Scientist: The target is a DUF3885 domain-containing protein: MRFHSLPDSKRYPESEDEYATVLDRYNTILDELFAGTDVFVVTMDWSDTPTGPPGHPTPRQTLHPQGIHWWTESDQDDPDPEFHAHTRLYADRRRWNRNRLDGLLRAVTDEALVEVFVADTELRRIHHPYDGGADVILATPAERDRMRDRHTDWLSSHPAGL

The starting binder is: NDFDDSPAGRKRRNELEDSLLGVLLRAIGLIDRMRRESKRLNAKKRKRYLKKTEKKFDKLFQALKDLGVADEILNWLESKYEAAVAEVKAQ

In silico complex, binder last:
Amino acid sequence: MRFHSLPDSKRYPESEDEYATVLDRYNTILDELFAGTDVFVVTMDWSDTPTGPPGHPTPRQTLHPQGIHWWTESDQDDPDPEFHAHTRLYADRRRWNRNRLDGLLRAVTDEALVEVFVADTELRRIHHPYDGGADVILATPAERDRMRDRHTDWLSSHPAGL
Amino acid sequence: NDFDDSPAGRKRRNELEDSLLGVLLRAIGLIDRMRRESKRLNAKKRKRYLKKTEKKFDKLFQALKDLGVADEILNWLESKYEAAVAEVKAQ
């Protein structure tokens, strides 16, 4: 189920008031998903090398300093090095608290960071924010339908319900 | 906690890596990487990259089905993949 971050499917905020709307919509949904529970907060980096780029910290490292390296997914089977990629996954487990991820969420809105996920520890509910909205997965159709009905103003009018 | 430096935390992370969560995150990461990396490839290399990515996605998708992932998650993931493929083909 997809939620838009701004009225009329506007993708990019142009004022601090619009950023406040984006964050309020993200946090309202996140709070409905995760209030009173622990979550995994997941971020990813990728690079052409196994160890990542040398030098300065990545945006992921700056915005998610609590993230512990989880594993690295490597793809080097093709003889052409342009197809080589190493994705590093980082996560931390925390109690969900409203607005504690605003730095990450703002960075996603600005396209400074892409791969951000918030999931419960049983992987029944997932929030994947992106620029212009968020993809939300719920454990059951009944949960999905209840959340959809509470936030019809934030949903796509697309016939496929995206 | 699952994500501290303790031996118990490391053992838990290894278990989560092989779990439904780990497989799902691999599939999502593959989709996002395909969208990002295809922009720097020429048309011939993009075509080859899509075929390689399809093989990897099909394995991960089947692994999720074998792990008993809910149909809602599978449908969402497949829709996200198809949208990303369409975006890459439009380049």

Colleague: All structures and binding outcomes here are computed predictions, not measurements.

Scientist: The first trial is L24F, in the binder's helix 2, where leucine rests against the target's L123. What happens?

Colleague: It gives a far better predicted binder and becomes the incumbent. F24 keeps target L123 and adds I126, so the larger ring probably fills this hydrophobic patch more fully.

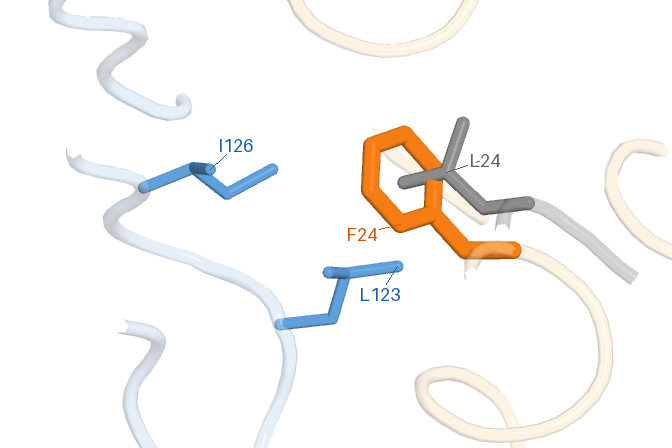
L24F beside target L123 and I126, with the old side chain gray, the new one orange and target residues blue. Each close-up shows one of several predicted models, with close polar atoms joined by dashes; the text counts only contacts that most of the models share.

Scientist: Next is F24R/R33Y, both in helix 2. F24 touches that patch, while R33 pairs with target D75 and hydrogen-bonds to nearby backbone.

Colleague: It underperforms badly in silico. The pose shifts, R24 trades the patch for a salt bridge with target D135, and Y33 meets target W46, H84 and A85. Lost hydrophobic packing or lost polar contacts could each be responsible.

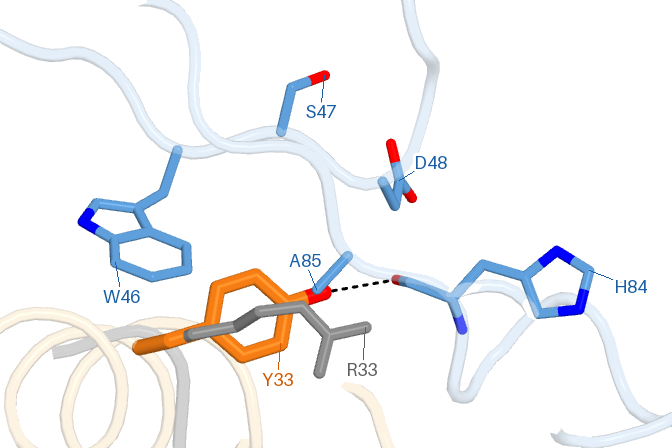
R33Y near target W46, H84 and A85, with the old binder overlaid on the new pose.

Scientist: And G22V/W76F? G22 in helix 2 grazes target W70. W76 in helix 4 contacts target F117, H128 and I137 and hydrogen-bonds to D135.

Colleague: This is a far poorer predicted binder. V22 finds no stable partner, and F76 retains only packing against target D135 and I137. Losing tryptophan's broad ring and hydrogen-bond donor may matter, though valine could also disturb its helix.

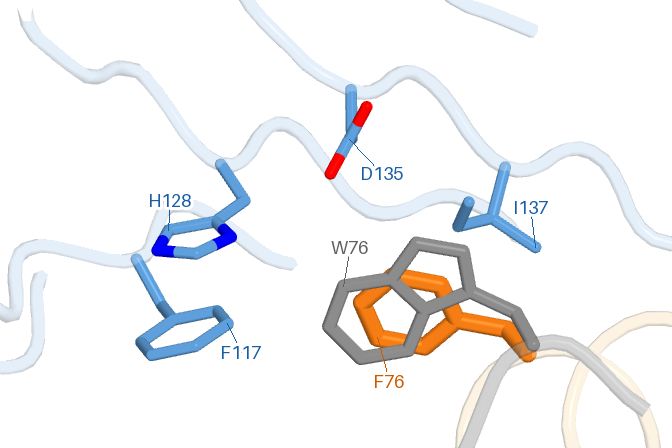
W76F among target F117, H128, D135 and I137.

Scientist: What about D2Y/E37L? D2, in the opening loop, has no lasting contact, and E37 in helix 2 touches target A85.

Colleague: The pair outperforms the incumbent in silico and is carried forward. Y2 lies against target R93 with a hydrogen bond, and L37 meets target F83. Either added patch of packing might explain the gain.

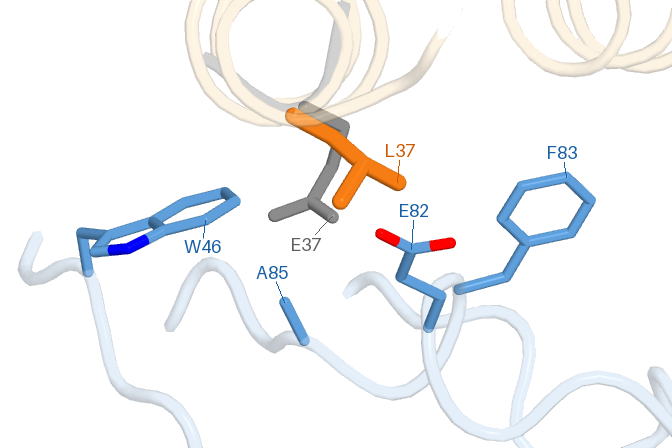
E37L near target W46, E82, F83 and A85.

Scientist: Now E17D/R35G. E17 in helix 1 lies against target W70 and W71, while R35 in helix 2 only brushes target E115.

Colleague: The result is a poorer predicted binder. D17 keeps only W71, and G35 has no regular contact. The shorter acid may lack reach, or glycine may loosen the helix.

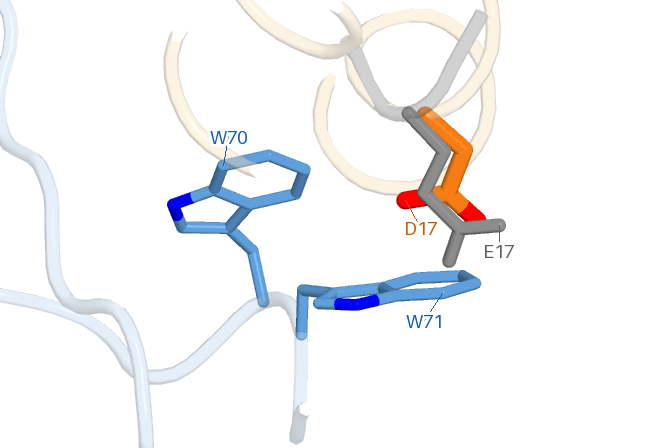
E17D beside target W70 and W71.

Scientist: How does R13K fare? That helix 1 arginine leans on target I68 and W70.

Colleague: Predicted binding is about the same, so R13 stays. Lysine loses I68 but keeps W70, suggesting that another long, positive side chain can serve beside this ring.

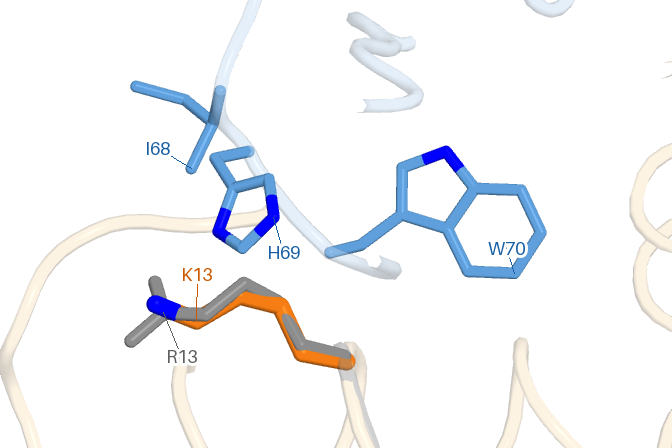
R13K near target I68, H69 and W70.

Scientist: F3Y/A70G changes two binder loops. F3 contacts target F40, I68, A91 and D92, and A70 touches target A139.

Colleague: It roughly ties in silico and is not kept. Both positions lose their stable contacts, but binder A8 and R12 pick up target I68, and R12 also reaches F40, which may compensate.

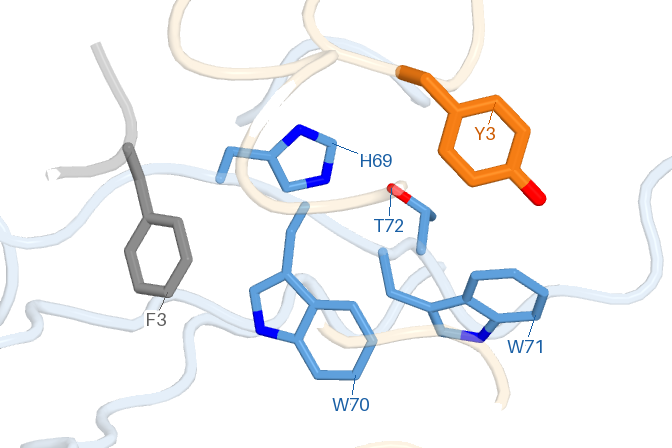
F3Y with target H69, W70, W71 and T72, the old binder overlaid on the new pose.

Scientist: Then Y2Q/L20G? Y2 hydrogen-bonds to target R93, and L20 in helix 2 sits against target L123.

Colleague: The prediction hardly moves, and the incumbent stands. Q2 has no consistent partner and G20 scarcely reaches L123, though binder L21 now touches it. Since Y2 seems dispensable, L37 may explain the earlier gain, but no trial isolates it.

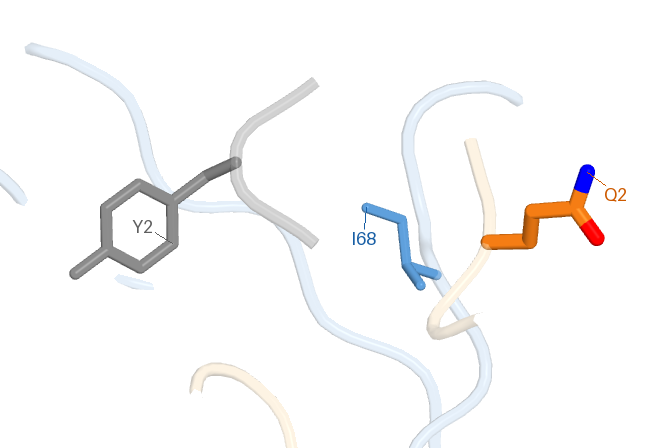
Y2Q with target I68, the old binder overlaid on the new pose.

Scientist: Consider Y49V/K80Y. Y49 in helix 3 skims target D75 and F83, and K80 in helix 4 forms a salt bridge with target E115.

Colleague: That makes a better predicted binder, the new incumbent. V49 just brushes F83, while Y80 hydrogen-bonds to E115. Binder D32 and R33 gain hydrogen bonds to target T87, although R33 and K56 lose salt bridges to target D75. The benefit may come from this resettling, and neither mutation can claim it alone.

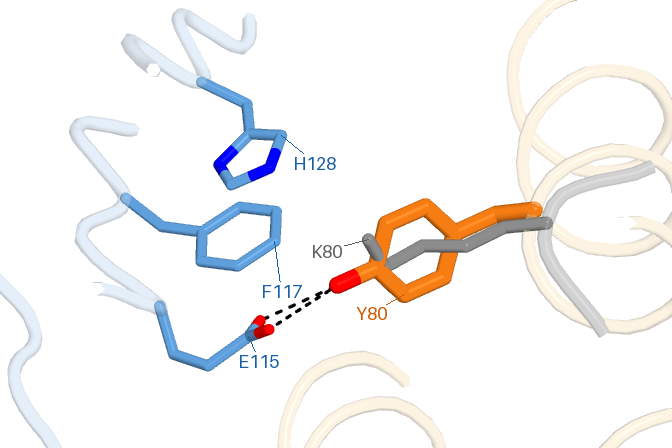
K80Y near target E115, F117 and H128.

Scientist: What does L20R do, replacing the leucine against target L123?

Colleague: It performs comparably in silico, so leucine remains. R20 still touches L123, presumably through its hydrocarbon stem. Together with the glycine variant, this suggests a tolerant position.

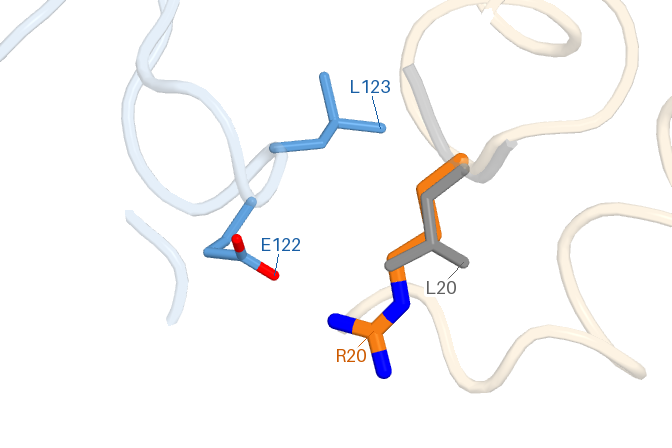
L20R beside target E122 and L123.

Scientist: Next, L25F/R35K in helix 2. L25 contacts target V42 and W70, and R35 now pairs with target E115.

Colleague: Predicted binding is essentially level, and neither is adopted. F25 adds target F117 and A119, and K35 preserves the salt bridge. Binder F24 loses F117, however, so the packing may simply be redistributed.

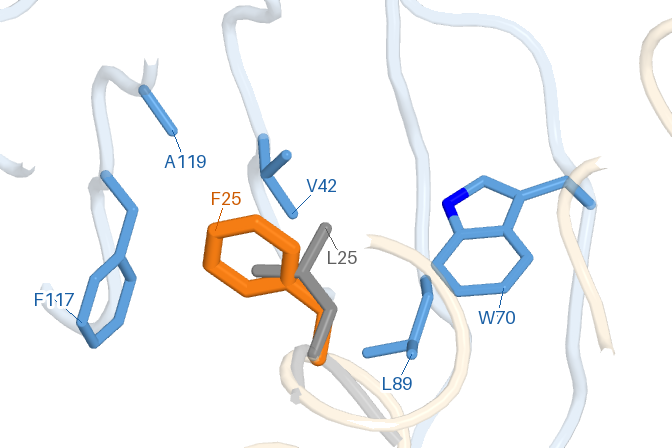
L25F among target V42, W70, L89, F117 and A119.

Scientist: And R13H, at the arginine lying on target I68 and W70?

Colleague: It underperforms the incumbent in silico. H13 touches W70 and hydrogen-bonds to its backbone, but loses I68. Lysine also loses I68 without penalty, so histidine's shorter reach or mostly neutral state is the likelier cause.

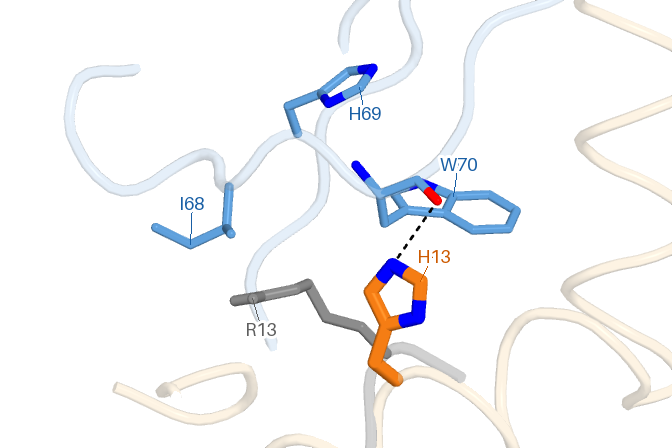
R13H near target I68, H69 and W70.

Scientist: How about I28L/K52R? I28 in helix 2 touches target M44 and F117, and K52 in helix 3 pairs with target D75 and D78.

Colleague: It is neither a better nor a poorer predicted binder, so the incumbent holds. L28 keeps only F117 and R52 only D78. Binder R33 and K56 regain salt bridges to target D75, possibly offsetting those losses.

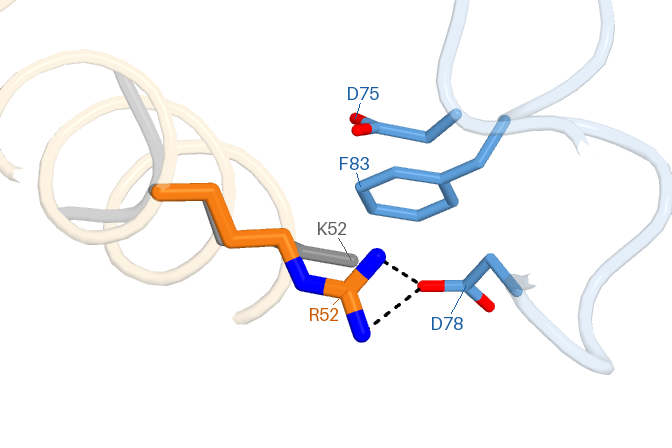
K52R near target D75, D78 and F83.

Scientist: L16V changes a helix 1 leucine that rests on target W70. What follows?

Colleague: A poorer predicted binder. V16 still touches W70, so the contacts don't explain it. Valine's shorter reach and lower helix propensity are possible reasons.

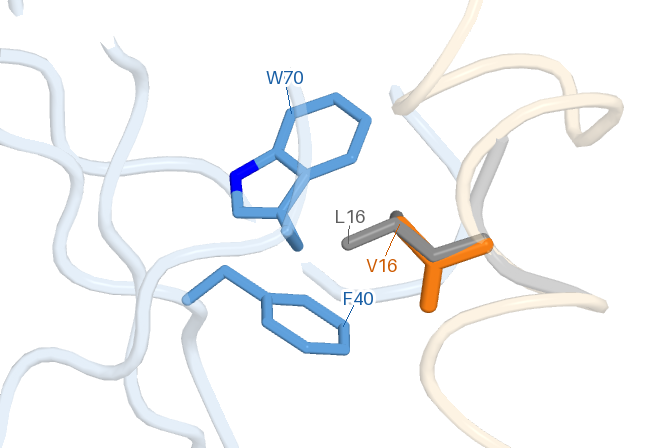
L16V beside target F40 and W70.

Scientist: Take R36G/R40M in helix 2. Both arginines lie against target W46, and R40 also pairs with target D48.

Colleague: It comes out about even in silico and is set aside. G36 hardly reaches W46, while M40 keeps that contact without the salt bridge. Neither charge appears essential.

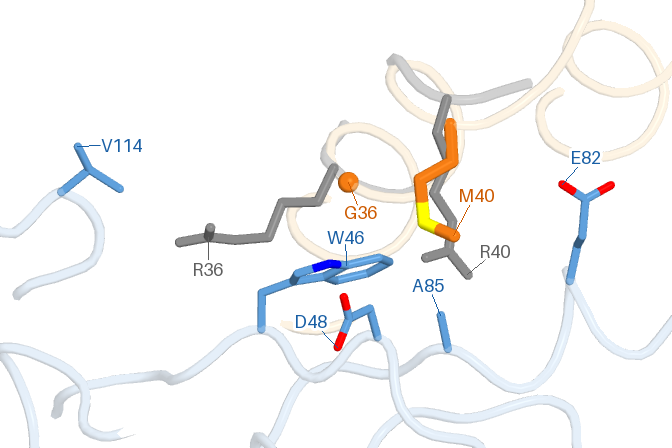
R36G/R40M near target W46, D48 and E82.

Scientist: And F24M/W76K? F24 now contacts target F117, L123 and I126, while W76 spans target F117, H128, D135 and I137.

Colleague: It underperforms by a wide margin in silico. M24 retains only I126, and K76 only I137. Removing both rings probably leaves this largely hydrophobic surface poorly covered, though their effects cannot be separated.

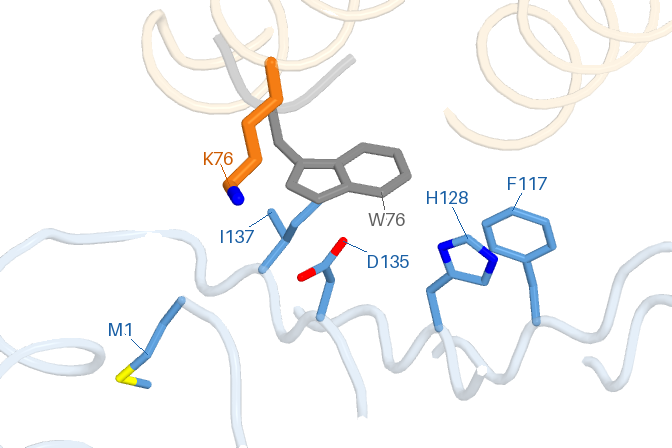
W76K among target F117, H128, D135 and I137.

Scientist: Which design is best overall?

Colleague: The incumbent carrying D2Y/L24F/E37L/Y49V/K80Y, a far better predicted binder than the start, with a confidently modelled interface: NYFDDSPAGRKRRNELEDSLLGVFLRAIGLIDRMRRLSKRLNAKKRKRVLKKTEKKFDKLFQALKDLGVADEILNWLESYYEAAVAEVKAQ

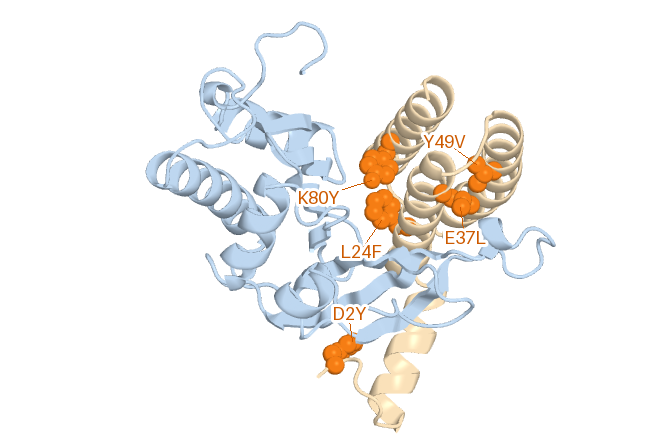
The final complex, with the target pale blue, the binder pale orange and side chains that differ from the start as orange spheres.

Scientist: So what does this target want from a binder?

Colleague: The predictions favor aromatic coverage of its hydrophobic surface. The clearest case is phenylalanine at binder position 24, against target F117, L123 and I126. Tryptophan at 76, which also hydrogen-bonds to target D135, looks important too, though it is only ever changed alongside another position. Beside target W70, they favor leucine at binder position 16 and a long, positive side chain at 13.

The binder pairs Y2 with L37 and V49 with Y80 each improve predicted binding. Binder K45, R48 and K52 complement the target's acidic loop from D75 to E82, although their charges are never removed. Binder positions 2, 3, 20, 36 and 40 appear tolerant, and 25 and 28 accept the other hydrophobic residues tried.

The predictions disfavor histidine at 13, valine at 16, the E17D/R35G pair and, most strongly, the combinations that replace binder F24 or W76.